A nanobody against the small subunit of acetolactate synthase

The nanobody covers a surface on the small subunit of acetolactate synthase from Actinomycetes that is made of a short loop, the helix that follows it and a neighbouring strand. Every structure and every effect on binding described here is computed by a model, and none is measured.

The target sequence is: MTRHSLSLLLRNEPGALARIVVLFSSRGVDVESLSLAPVERGDLSRLDVVVDLQAGRTVVQLIKQLGRVVDVKNVVDRTHDEALELGA

The starting nanobody, of 122 residues, is: ELQLVESGGGLVQAGGSLTVSCAASGFTGSVYYEGWSRQAPGKERELVAGITSDGSTFYADTVKGRFTISRDNAKNTLYLQMNSLKPEDTAMYYCARILRSRSNPNRLGFYWGQGTQVTVSG

Predicted structure:
């Protein structure tokens, strides 16, 4: 298994997080942690998630699948990232 | 540890009604989201209905007007009332919760139940 940290920008819609959760479950993605906070300006929230991927699955494939969810504006892989901090 | 146990599934005739429930035990935080998903044979799991912590409800288009989600906080139980059932509603129904951790309020826990089978014969 490999551990990945992802950040998603989501629309503030009632079902947005639920769709993400169902996607993880249906793909067998093991979710280690979730954190959701509103973005200070706008109608968006940031979801930070840590997942464990089984052998044979890649984070690139998962990011592509997440990007197809209508409520998802952006997906960033932050696994090794100290430089992708989003300024307030 | 949070455990979710679905019950109330069974065999029902098309046009009939059924209520499934999801009892939670081992509660260790505040509930952020509760919901129902279903998986029919040979298909991917799909979201059916959900309730967010602010009380907002959400339904898949295929079940709007027929299904009603509700919760009983005193019993720590989530319900799905299914009316006007169709053979296409045949599936394993799973409940899920997202909890906000007490020790780290930014951390969310994600939990599924084992499912309850609903079979609609027509």
């Amino acid at each position: 298994m490999t551990r990945h940290s992802l950040s998603l920008l989501l629309r503030n819609e009632p079902g947005a997080l639920a769709r993400i959760v169902v996607l993880f479950s249906s793909r067998g993605v093991d979710v280690e942690s979730l954190s959701l906070a509103p973005v200070e300006r706008g109608d968006l929230s940031r979801l930070d998630v840590v997942v464990d991927l089984q052998a044979g699955r890649t984070v690139v494939q998962l990011i592509k699948q997440l990007g197809r969810v209508v409520d998802v504006k952006n997906v960033v892989d932050r696994t090794h990232d100290e430089a992708l901090e989003l300024g307030a | 540890e949070l455990q979710l146990v679905e019950s109330g599934g069974g065999l029902v005739q098309a046009g009939g009604s059924l209520t499934v429930s999801c009892a939670a035990s081992g509660f260790t935080g505040s509930v952020y989201y509760e919901g129902w998903s279903r998986q029919a044979p040979g298909k991917e799991r799909e979201l059916v209905a959900g309730i967010t912590s602010d009380g907002s409800t959400f339904y898949a288009d295929t079940v709007k007007g027929r299904f009603t989600i509700s919760r009983d906080n005193a019993k720590n139980t989530l319900y799905l009332q299914m009316n006007s059932l169709k053979p296409e509603d045949t599936a394993m129904y799973y409940c899920a919760r997202i909890l906000r951790s007490r020790s780290n309020p930014n951390r969310l826990g994600f939990y599924w139940g084992q499912g309850t089978q609903v079979t609609v014969s027509g």

Residues are numbered sequentially along each chain, not by an antibody scheme. Each variant is made from the best design so far, called the parent, and compared with it.

The first variant changes I to F at position 98, in the binder's CDR3, and its predicted affinity is higher. The starting design cannot be placed reliably on the target, whereas F98 rests against A18 and V21 of the target helix. The larger ring plausibly helps by reaching these small nonpolar side chains. This variant becomes the parent.

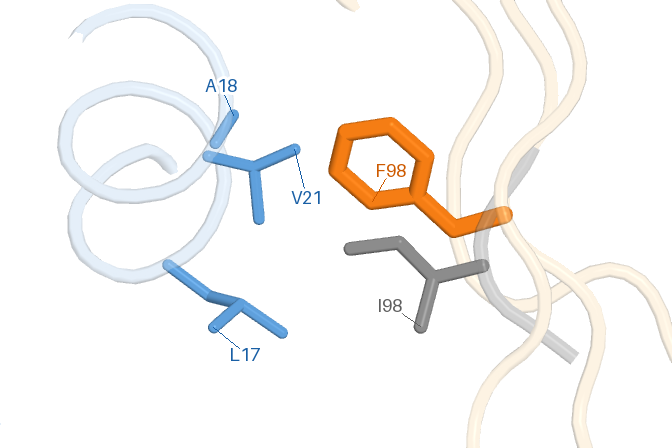
I to F at position 98 beside target L17, A18 and V21, with the old side chain gray, the new one orange and target residues blue. Each close-up shows one of several predicted models, with close polar atoms joined by dashes; some don't hold up in repeat predictions, and the text doesn't count them.

With Y to E at position 33, in CDR1, the design comes out far ahead in the prediction. The tyrosine lay against target A18, while the glutamate forms a hydrogen bond to the backbone of target G15. That loop leads into the helix, a setting where exposed backbone NH groups often suit a carboxylate. Elsewhere, binder Y32, E44 and F98 gain contact with target L36, S26 and L34 respectively, and binder L108 and F110 stop packing against L34. The edit is kept.

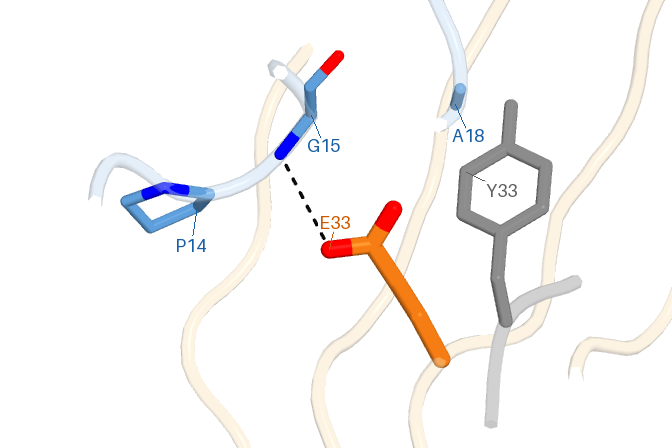
Y to E at position 33, with target P14, G15 and A18.

Changing E to N at position 33 lowers predicted affinity. Asparagine bonds to the backbone of target P14 instead of G15, and binder L47 loses target V22. A shorter, neutral side chain seems an incomplete substitute, and the parent keeps E33.

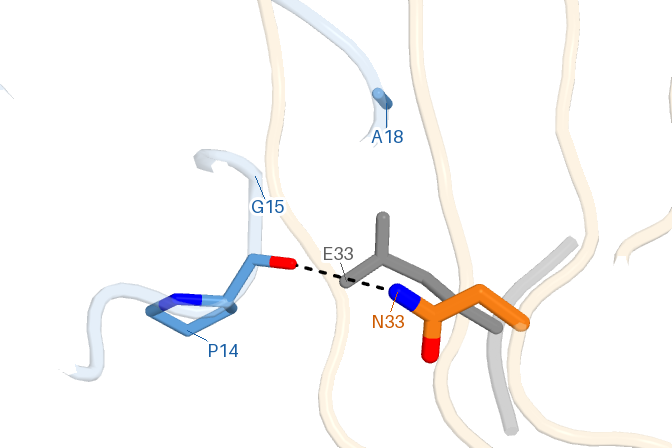
E to N at position 33, with target P14, G15 and A18.

A variant pairing E to F at position 33 with F to L at position 98 falls far behind in the prediction. The parent bonds to target G15 and sets F98 against target L17, A18, V21 and L34, but the variant has no reliable placement. Phenylalanine cannot make the glutamate's bond, a possible cause that this pair does not isolate.

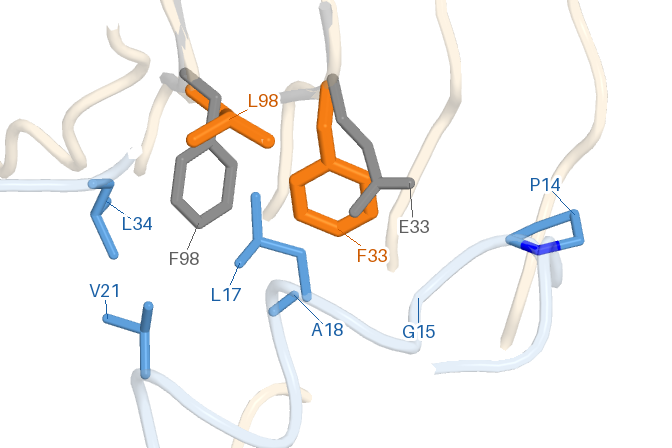
E to F at position 33 and F to L at position 98, laid onto the parent's pose, with target P14, G15, L17, A18, V21 and L34.

Combining E to M at position 33 with F to R at position 58, in CDR2, gives much lower predicted affinity. Both original residues meet the target loop, with F58 covering P14 and G15, and without them the binding position is uncertain. Either edit could be responsible, and neither is kept.

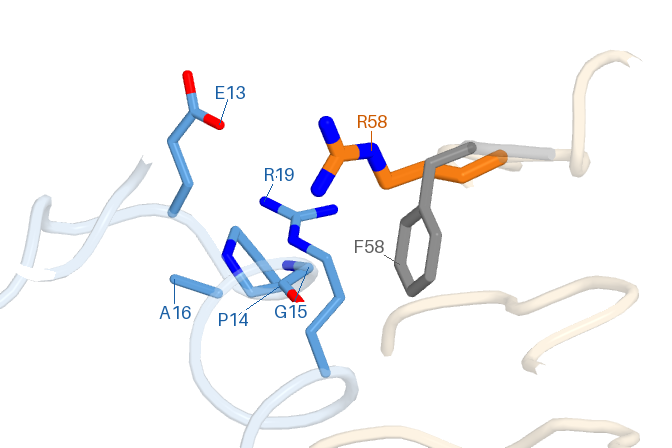
F to R at position 58, with target E13, P14, G15, A16 and R19.

An edit of L to I at position 108, in CDR3, leaves predicted affinity essentially unchanged. The backbone hydrogen bond with target L34 survives, while side-chain contact shifts from target L36 to L34. The strand appears to accept either isomer, and the parent stands.

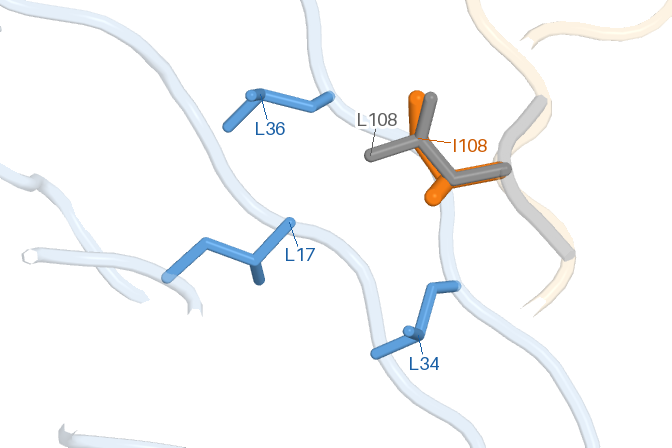
L to I at position 108, with target L17, L34 and L36.

Two CDR3 edits, N to Y at position 106 and F to L at position 110, together come out ahead in the prediction. Y106 retains the backbone bond with target L36 and the contacts with L36 and A37, and extends to P38. L110 meets target V21 as the phenylalanine did, and binder F58 gains target A18. Aromatic rings often sit well against proline, but the credit cannot be divided between the edits. Both are carried forward.

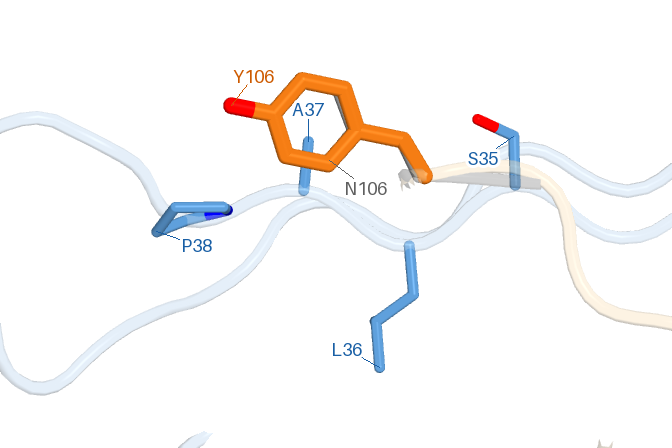
N to Y at position 106, with target S35, L36, A37 and P38.

Reverting F to I at position 98 makes no appreciable difference to the prediction. Isoleucine keeps target L17 but gives up A18, V21 and L34, and binder R45 loses target V22. The ring that helped the starting design seems dispensable now, perhaps because the intervening edits hold the binder in place. The parent retains F98.

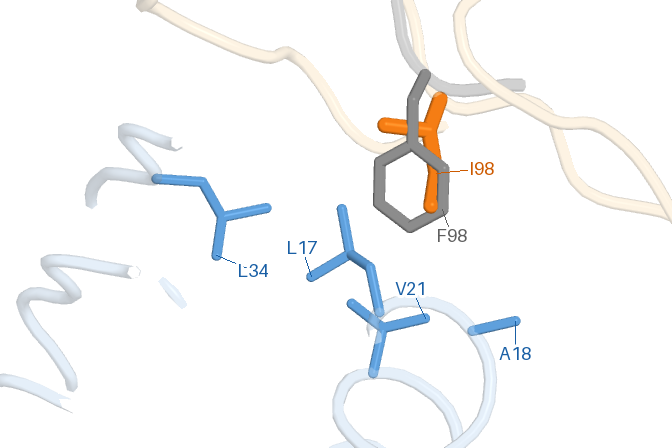
F to I at position 98, with target L17, A18, V21 and L34.

With E to T at position 33 and R to N at position 107, predicted affinity is lower. Threonine loses the bond to target G15 and finds no lasting contact. In CDR3, N107 gains a hydrogen bond to target S35, where arginine only grazed L34 and S35. The loss at the loop probably outweighs that gain, though the edits are not tested separately.

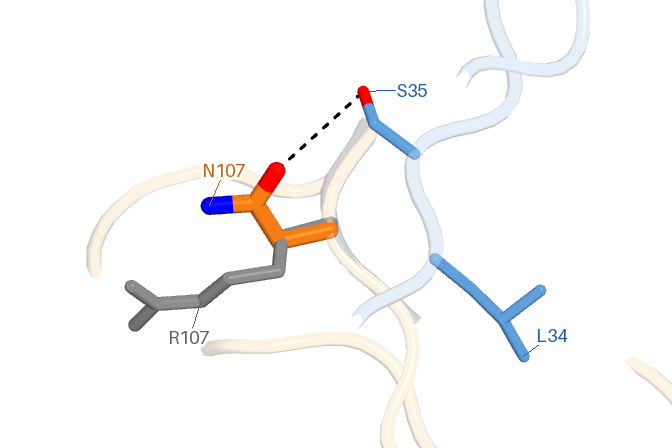
R to N at position 107, with target L34 and S35.

The variant with F to S at position 98 is about level with the parent in the prediction. Serine only brushes target L17, and binder E44 and R45 lose some of their helix contacts. In exchange, binder E33 bonds to the backbone of target A18, R45 lies against target S26, and S56 reaches target P14. These adjustments may offset the missing ring. The parent is unchanged.

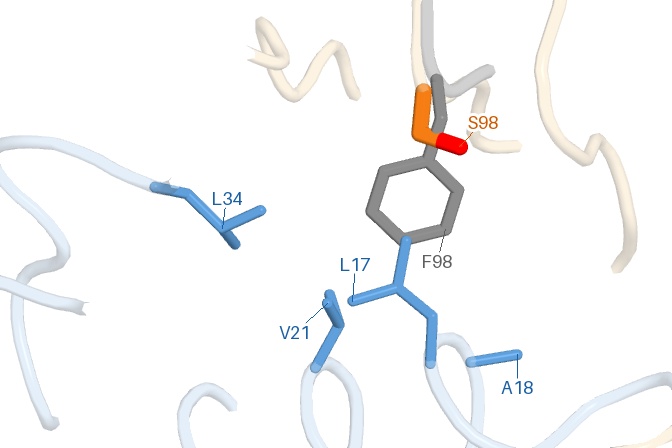
F to S at position 98, with target L17, A18, V21 and L34.

Making E to I at position 33 together with L to V at position 108 puts the design far behind in the prediction. Isoleucine skims target P14 and L17 without bonding to G15, while valine preserves the backbone bond with target L34 and packs against it in place of L36. Binder L110 and W112 gain contacts, and R45 and F98 lose some. Position 33 is the likelier cause, since a similar shift at 108 was tolerated earlier.

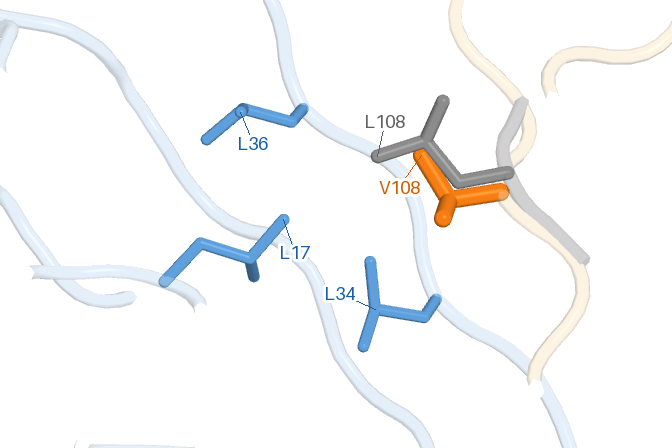
L to V at position 108, with target L17, L34 and L36.

After F to V at position 58, predicted affinity is much the same. Valine holds target P14 but no longer reaches G15 or A18, and binder L47 trades target V22 for R19. A modest nonpolar contact with the proline may be enough here. The parent keeps F58.

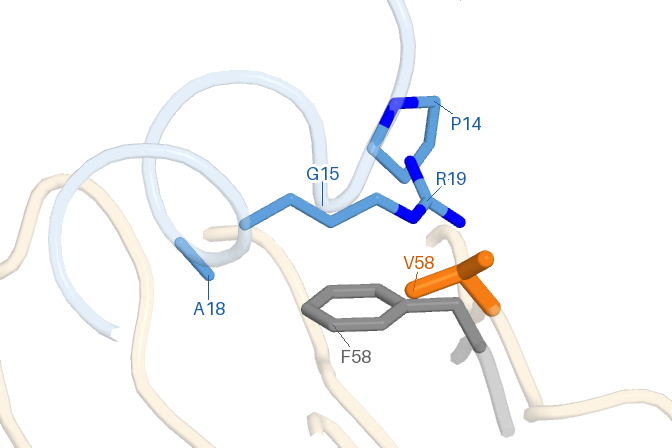
F to V at position 58, with target P14, G15, A18 and R19.

The pair F to L at position 98 and L to M at position 108 roughly ties with the parent in the prediction. L98 touches only target L17, and binder R45 loses its contact with target V22 and its bond to S26. M108 keeps the backbone bond and lies against target L34 and L36, consistent with a site that accepts several aliphatic shapes. Neither edit is adopted.

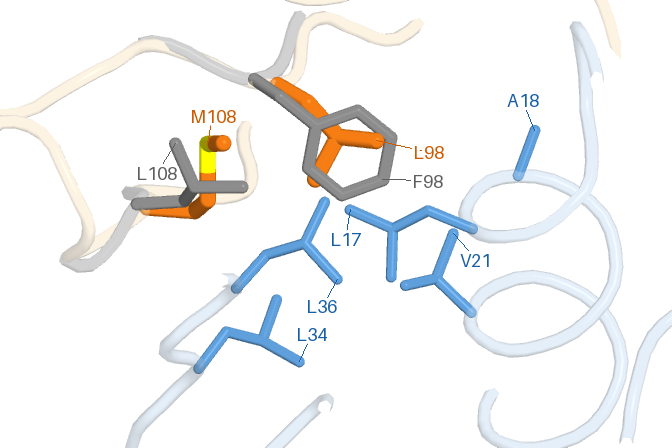
F to L at position 98 and L to M at position 108, with target L17, A18, V21, L34 and L36.

When F to V at position 98 accompanies L to E at position 110, the variant comes out behind in the prediction. Valine retains only target L17, and glutamate replaces leucine's packing against target V21 with glancing contacts to V21, V31 and L34. Binder E44 and R45 also lose several helix contacts. Because smaller residues at 98 are tolerated in this parent, a charge beside nonpolar side chains is the more probable cause.

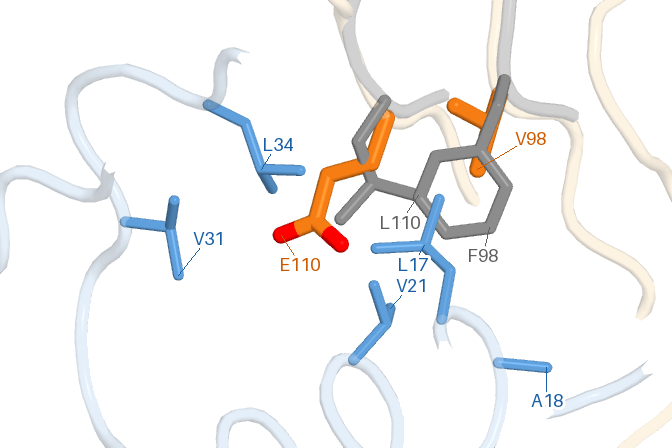
F to V at position 98 and L to E at position 110, with target L17, A18, V21, V31 and L34.

Changing F to P at position 58 makes predicted affinity much lower. The contacts with target P14, G15 and A18 disappear, and binder F98 also loses A18, although R45 and L110 gain contacts elsewhere. Unlike valine, proline fails to hold P14, and it may also distort the binder's backbone.

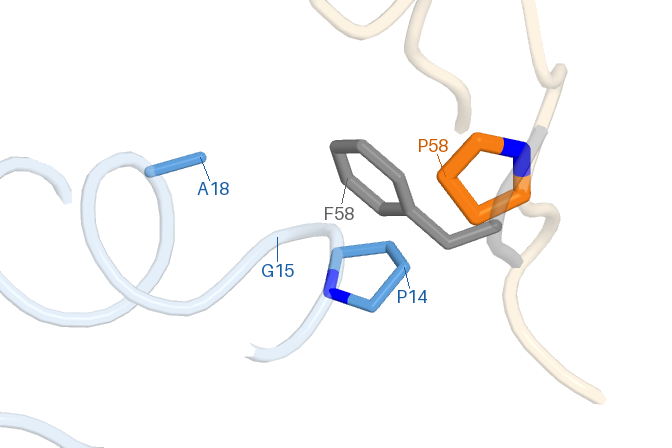
F to P at position 58, with target P14, G15 and A18.

With E to P at position 33, the design lands far behind in the prediction. No dependable complex emerges. Proline cannot supply the side-chain bond to target G15, and its rigid ring may also disturb CDR1.

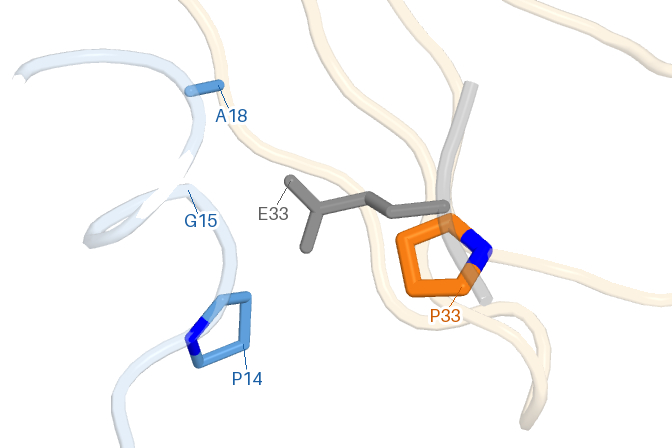
E to P at position 33, laid onto the parent's pose, with target P14, G15 and A18.

An edit of L to D at position 108 sharply lowers predicted affinity. Leucine pairs with the backbone of target L34 and rests on L36, whereas the aspartate variant cannot be placed with confidence. As isoleucine and methionine are accommodated, the likely cost is burying a charge against the target's leucines.

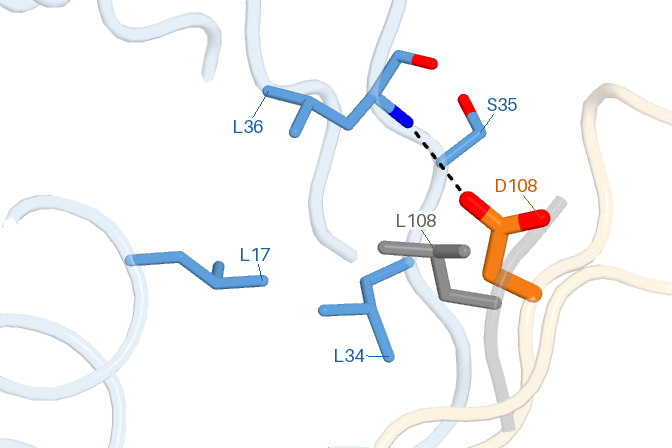
L to D at position 108, with target L17, L34, S35 and L36.

Joining E to P at position 33 with F to Y at position 58 also gives much lower predicted affinity. The parent's contacts with the target loop give way to an uncertain placement. Proline at 33 does this alone, so little can be inferred about the tyrosine.

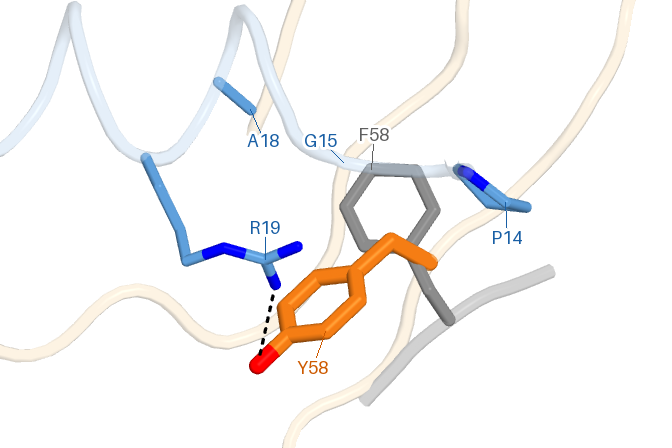
F to Y at position 58, with target P14, G15, A18 and R19.

The best design overall carries Y to E at position 33, I to F at position 98, N to Y at position 106 and F to L at position 110. Its predicted affinity is far higher than that of the start, and its interface is modelled with confidence.

Its sequence is: ELQLVESGGGLVQAGGSLTVSCAASGFTGSVYEEGWSRQAPGKERELVAGITSDGSTFYADTVKGRFTISRDNAKNTLYLQMNSLKPEDTAMYYCARFLRSRSNPYRLGLYWGQGTQVTVSG

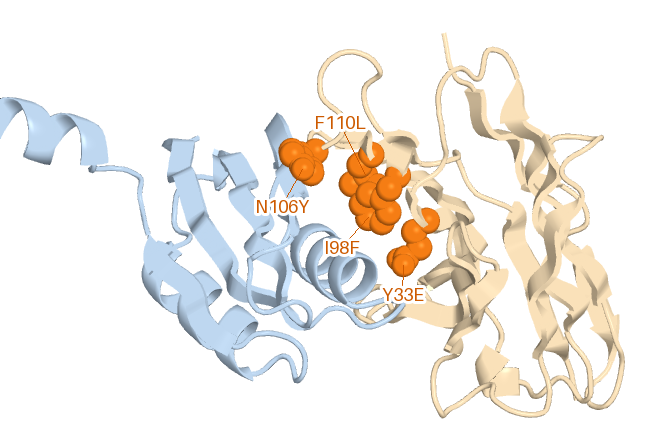
The whole final complex, with the target pale blue, the binder pale orange and the side chains that differ from the start as orange spheres.

The predictions favor a binder that engages loop, helix and strand together. At the target loop, they favor glutamate at binder position 33, bonded to the backbone of G15, since every variant that replaces it falls behind. Nearby, position 58 suits a nonpolar side chain that reaches target P14, either phenylalanine or valine. Along the strand, binder positions 106 and 108 make backbone hydrogen bonds with target L36 and L34, and 108 suits leucine, isoleucine or methionine. Tyrosine at 106 and leucine at 110 are favored as a pair.

Over the helix, binder framework residues complete the modelled interface: E44 forms a salt bridge with target R27, R45 bonds to S25 and S26, and L47 covers A18 and V22, although no edit tests these positions. Phenylalanine at 98 helps the starting design, but smaller residues serve about as well once the other edits are present. The predictions argue against nonpolar or aromatic residues at 33, proline at 33 or 58, and a negative charge at 108 and probably at 110.